User: The target is Plasmid maintenance system killer, from Rhodospirillales, possibly one domain of it: MINTYKNAKTRKVHETGEPKGSKGLDGERAARVLDILDAADGLNALPVLASYRVHKLKGDRDGQWSITVNLPWTVCFMPTDQGWDDVEITDYHKG

The starting design is a 94-residue minibinder: MIEVKEYPYRVRFKYKNEDGNTLNVLLDRSGLVIIDKDGKILKEIPYPSAELFKPVVEKVEKILKKFGDKSSVDEVKEAIIKDVEELIKEFEEQ

How does it sit on the target?

Reply: Its strands lie against a target helix. Binder R10 forms a salt bridge with target D35 and hydrogen-bonds to the backbone of target H14, while binder R12 pairs with target D35 and D38. Binder D28, S30, V33 and E44 surround target R32, and binder R29 pairs with target E28. Binder L26 and I35 rest on target I36, and binder I41 on target Y52. All structures and outcomes here are computed predictions rather than measurements.

User: Compare each round with the best design so far, the reference. Give me a call on D28Y, I41M and E44N together: keep, cut or indifferent?

Reply: Cut; predicted binding worsens greatly. In the reference, binder D28 and E44 both form salt bridges with target R32, and binder I41 meets target Y52. The variant cannot be placed reliably, so its contacts are unknown. Removing both acids around one arginine is a plausible cause, but no replacement is isolated.

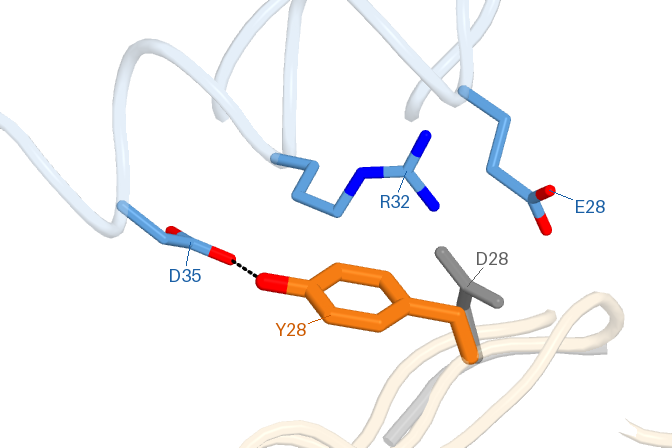
Binder D28Y, with the old side chain gray, the new one orange, and target E28, R32 and D35 blue. Only one of the repeated predictions is pictured each time, with dashes for its possible hydrogen bonds; the description keeps to bonds found in a majority of the models.

User: Would R10K, K37P and E44P make it bind any differently from the reference?

Reply: Yes, far more weakly, by prediction. No dependable binding arrangement emerges. Lysine lacks the branched group binder R10 offers to target H14 and D35, binder E44 gives up its charge, and K37 only grazes the target to begin with. The prolines could also distort their loop and strand.

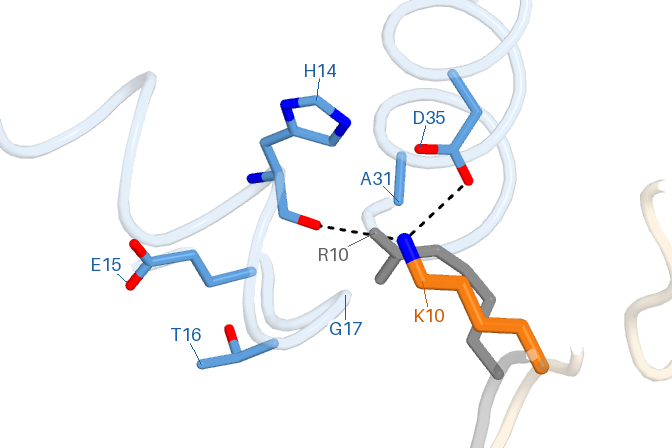
Binder R10K with target H14, E15, A31 and D35.

User: Is Y7L worth synthesizing if my goal is tighter binding?

Reply: No, it is expected to bind worse. Binder Y7, on the first strand, lies against target E15, which leucine hardly reaches. Binder R10 also stops packing against target H14, suggesting that the ring supports this edge of the interface.

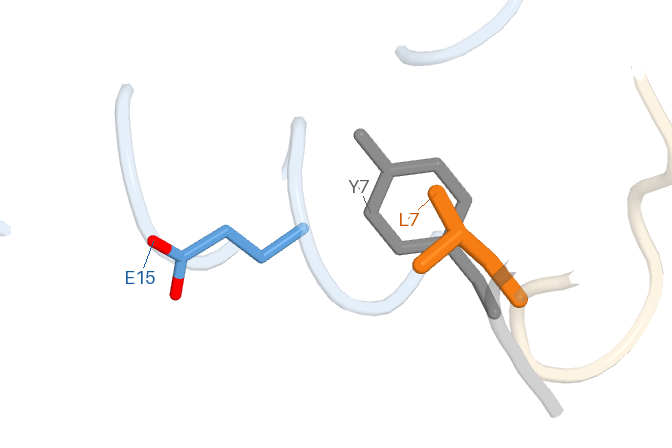
Binder Y7L with target E15.

User: Does D38K show enhanced affinity over the reference?

Reply: Yes, predicted affinity is enhanced, and this becomes the reference. Binder D38, in a loop, only brushes target A40, A45 and V48, whereas K38 makes a backbone-to-backbone hydrogen bond with target D41. Removing a negative charge may let the loop settle near that acid. The gain comes despite binder S30 losing its hydrogen bond to target R32.

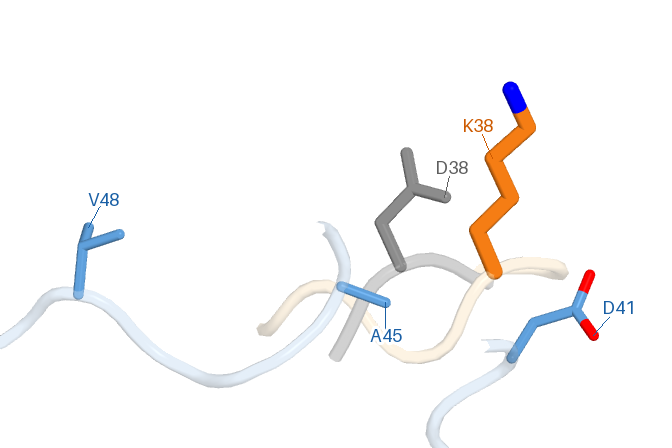
Binder D38K with target D41, A45 and V48.

User: Tell me what R12N, N21E and A50K do to affinity.

Reply: They raise modelled affinity, and all three carry forward. On the second strand, binder R12's salt bridges with target D35 and D38 give way to an asparagine hydrogen bond with target D35. Binder positions 21 and 50 have no lasting target contact before or after. A compact polar residue may fit better beside binder R10, though the credit belongs to the group.

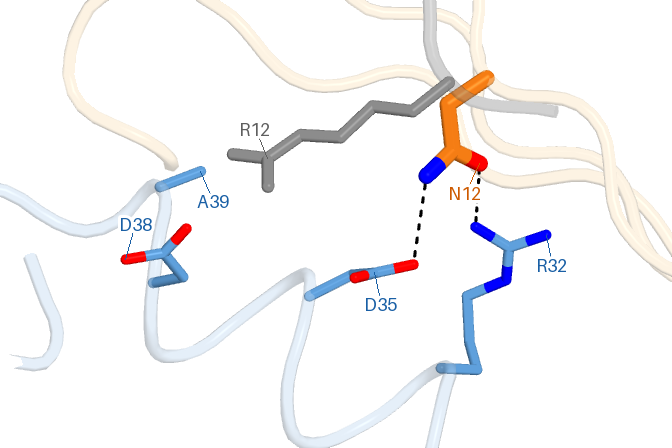
Binder R12N with target R32, D35, D38 and A39.

User: Are S30Q, K40R and P46S good or bad news for binding?

Reply: Good news for predicted binding, and they join the reference. Binder S30, in a loop, has no stable partner by now, while the longer glutamine hydrogen-bonds to target D26. Binder position 40 rests on target A45 either way, and position 46 stays unengaged. The added reach is a plausible explanation, untested alone.

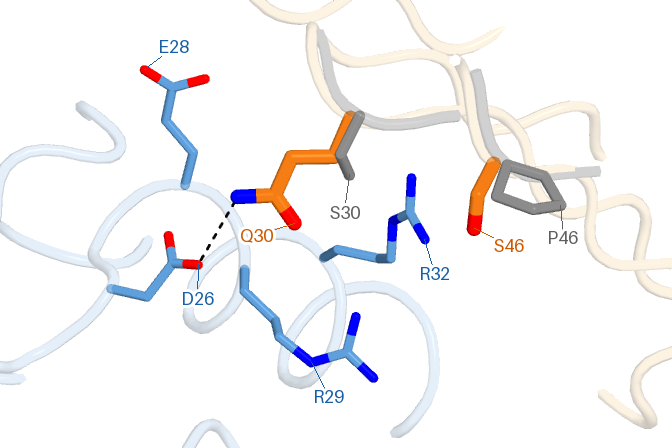
Binder S30Q and P46S with target D26, E28, R29 and R32.

User: Keep, cut or indifferent on Y7K, Q30R and K38F?

Reply: Cut; computed binding falls sharply. Binder position 7 grazes target E15 either way. Binder R30 trades a hydrogen bond for salt bridges with target D26 and E28, but sits near the positive target R29. Binder F38 lies against target N44, A45 and V48, giving up the backbone bond to target D41. Binder Y9 gains contacts, while R10, R40 and I41 lose some packing. Repulsion and a shifted loop could both contribute.

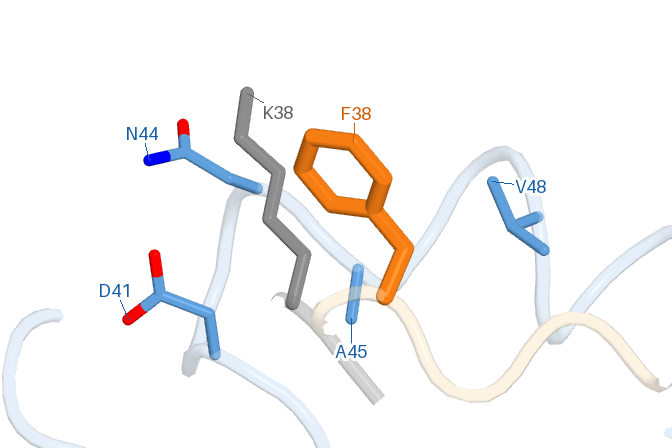
Binder K38F with target D41, N44, A45 and V48.

User: Would N12L, G31A and K62E change how it binds?

Reply: Yes, it is predicted to bind more weakly. Leucine cannot keep binder N12's hydrogen bond to target D35, and alanine loses binder G31's backbone bond to target R32. Binder position 62 stays out of contact. Nearby contacts reshuffle, with binder Q30 gaining a bond to target R32 and binder E44 losing its salt bridge. The lost hydrogen bonds may matter, but their effects cannot be separated.

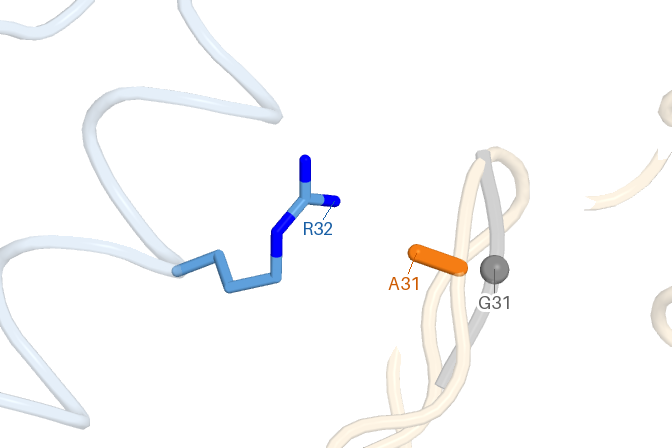
Binder G31A with target R32.

User: Is S72K worth making for tighter binding?

Reply: Probably not; modelled binding looks unchanged, so the reference stays. Neither serine nor lysine in this binder loop holds a contact with the target.

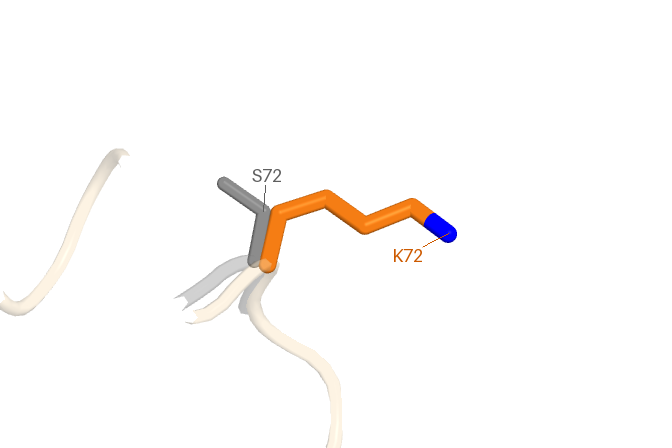
Binder S72K, with no target residue near enough to draw.

User: Does I35L enhance affinity over the reference?

Reply: Yes, computed affinity is enhanced, and the replacement is kept. In the reference, binder I35 on the fourth strand only skims target A39, while leucine sits against target I36. The two side chains are the same size but branch differently, so shape probably improves this hydrophobic fit.

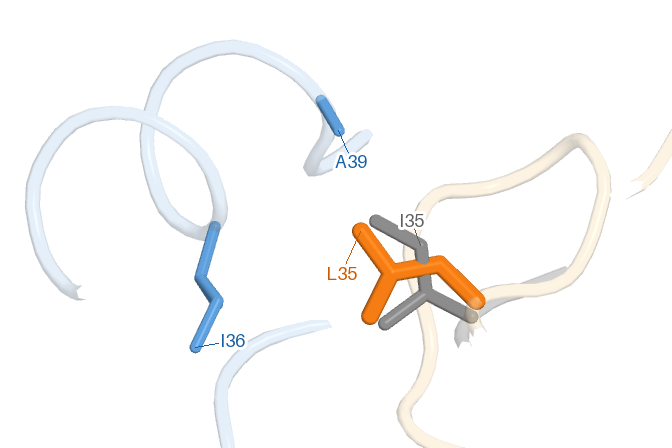
Binder I35L with target I36 and A39.

User: What do R29G, L52P and V56I do to affinity?

Reply: They lower predicted affinity greatly. Glycine removes the salt bridge from binder loop residue R29 to target E28, although binder K50 picks one up with that acid. Binder positions 52 and 56 make no regular target contact in either version, but proline could disrupt their helix. Either the lost arginine or a disturbed fold might be responsible.

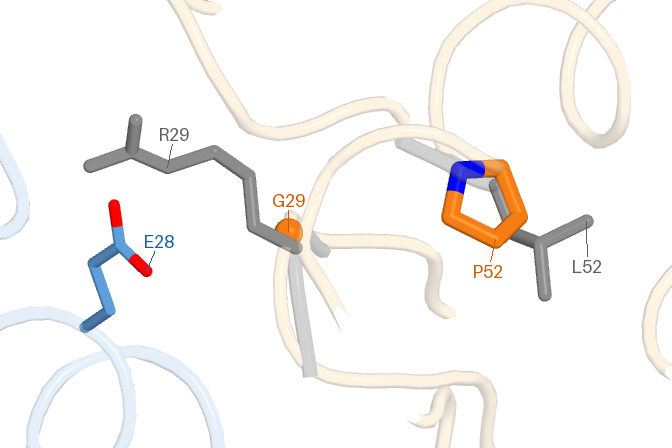
Binder R29G and L52P with target E28.

User: Is N24R good or bad news?

Reply: Neither, by prediction, and it is not kept. Binder N24, on the third strand, brushes target A39. Arginine lies against it more fully, but alanine offers no partner for the charge, which may explain the flat result.

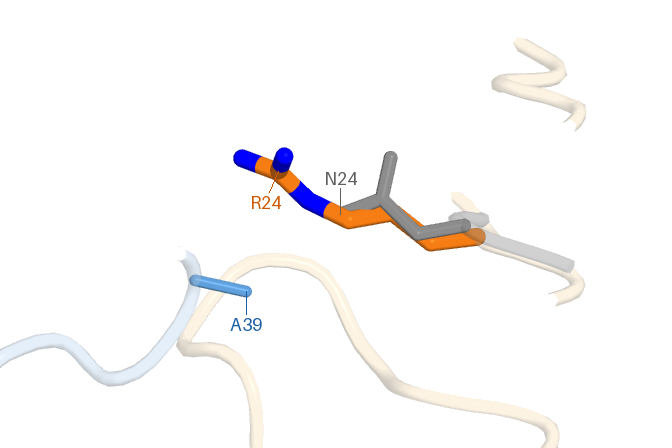
Binder N24R with target A39.

User: What is your call on G39V: keep, cut or indifferent?

Reply: Cut; expected binding is far worse. Binder G39 lightly touches target A39, A40 and A45. Valine presses against the first two, but binder K38 loses its backbone bond and packing with target D41, and binder R40 leaves target A45. The loop seems to need glycine's small size or backbone freedom to seat its neighbours.

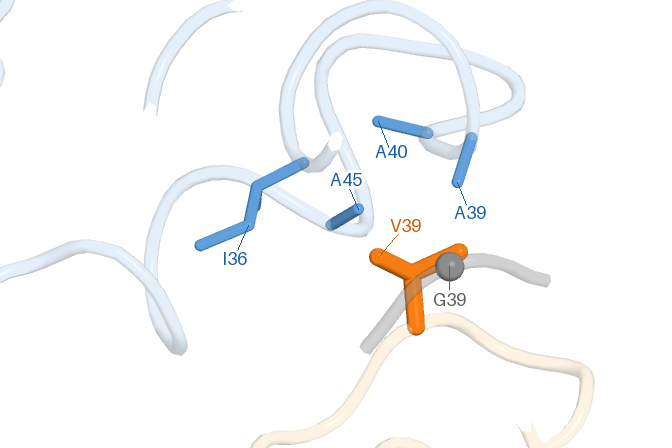
Binder G39V with target I36, A39, A40 and A45.

User: Would L32V bind any differently from the reference?

Reply: No, essentially no differently as modelled, so L32 stays. This binder strand position has only glancing contact with target R32 either way. Binder V33 gains packing against target I36, without evident benefit.

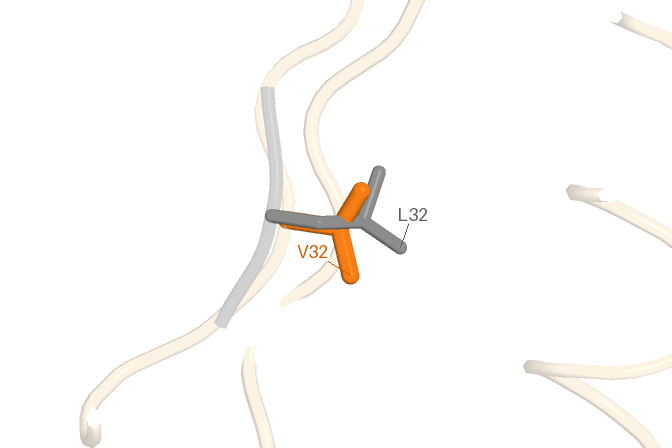
Binder L32V, with no target residue near enough to draw.

User: Is E51K worth synthesizing for tighter binding?

Reply: Probably not; predicted binding is level, and the reference stands. Neither charge at this binder helix position engages the target steadily. Binder Y9 newly meets target E28, apparently to little effect.

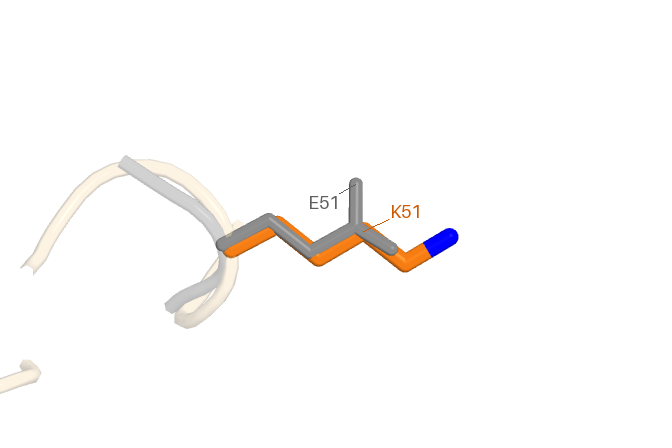
Binder E51K, with no target residue near enough to draw.

User: Does E44Q show enhanced affinity?

Reply: No, computed affinity is comparable, so E44 remains. On the binder's fifth strand, glutamine loses the salt bridge to target R32, keeps the hydrogen bond to target Y52, and packs against target L49 and Y52. Binder V33 also reaches target I36. The added packing may offset the lost charge while binder D28 is still present.

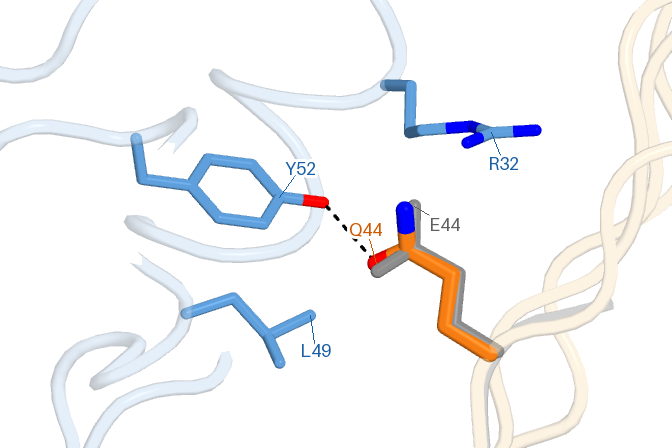
Binder E44Q with target R32, L49 and Y52.

User: Tell me what R40M does to affinity.

Reply: It leaves predicted affinity unchanged and is not carried forward. Both side chains rest on target A45, suggesting that this binder loop contact relies on a long carbon chain more than on charge.

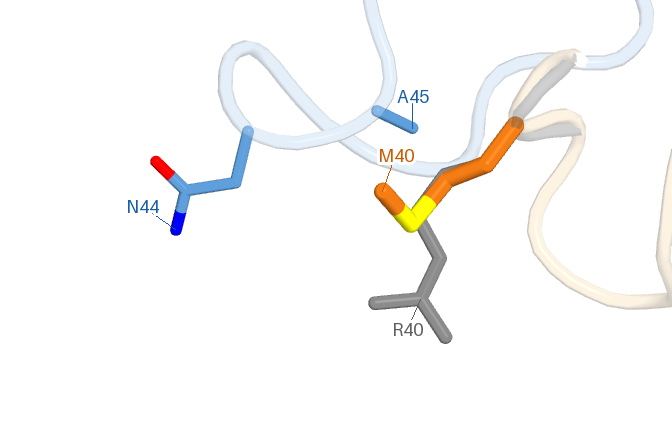
Binder R40M with target N44 and A45.

User: Is R10Y good or bad news for binding?

Reply: Very bad news in the prediction, so R10 stays. Binder R10 links the backbone of target H14 with a salt bridge to target D35. Tyrosine lies against target A31, R32 and D35 and hydrogen-bonds to the last, but carries no charge. Binder K5 and Y7 gain polar contacts without rescuing it, so arginine's charge and geometry appear important here.

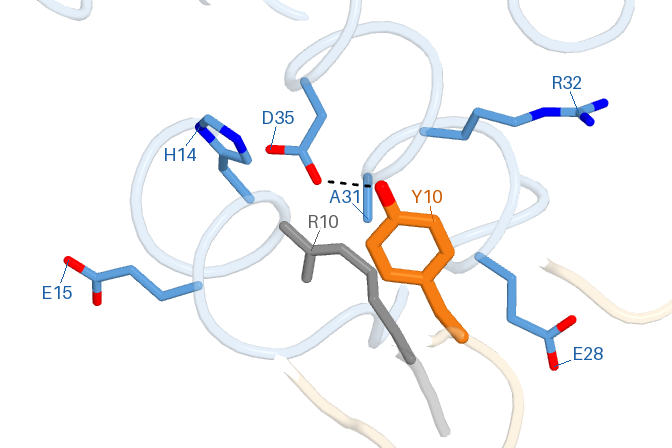
Binder R10Y with target H14, A31, R32 and D35.

User: Keep, cut or indifferent on V33Q?

Reply: Cut; modelled binding worsens. Binder V33, on the fourth strand, sits against target R32. Glutamine keeps that contact and adds hydrogen bonds to target R32 and Y52, but binder E44 loses its salt bridge and binder L26 comes away from target D35. The longer polar side chain may disturb more than it adds.

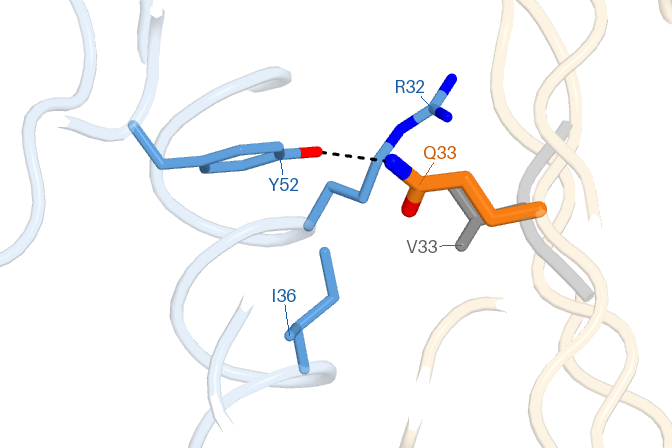
Binder V33Q with target R32, I36 and Y52.

User: Which design is best overall?

Reply: The reference established by I35L, which also carries R12N, N21E, S30Q, D38K, K40R, P46S and A50K. Its predicted binding is far better than the starting design's, and its interface is modelled with confidence.

Its sequence is: MIEVKEYPYRVNFKYKNEDGETLNVLLDRQGLVILDKKGRILKEISYPSKELFKPVVEKVEKILKKFGDKSSVDEVKEAIIKDVEELIKEFEEQ

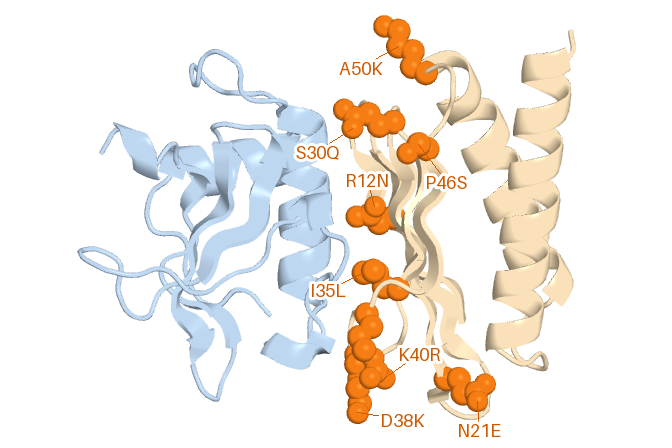
The final complex, with the target pale blue, the binder pale orange, and side chains that differ from the start as orange spheres.

User: What does this target want from a binder?

Reply: The predictions favor matched polar partners along the target helix. Binder R10 and a small hydrogen-bonding residue such as N12 serve target D35. Binder D28, E44 and compact V33 surround target R32, although glutamine does about as well at binder position 44. Binder R29 and Q30 meet target E28 and D26. The evidence for binder positions 12, 28, 29 and 30 comes only from grouped replacements.

They also favor binder L35 against target I36, and a closely seated loop: binder K38 bonding through its backbone to target D41, glycine at binder position 39, a long side chain at 40 against target A45, and binder I41 against target P47 and Y52.

They argue against replacing binder R10, shrinking Y7 to leucine, enlarging G39 or putting glutamine at 33, and less directly against prolines in strands or helices and removing both acids beside target R32. Single charge changes away from the interface bring no predicted gain, and extra contacts tend not to help when they displace those holding the binder in place.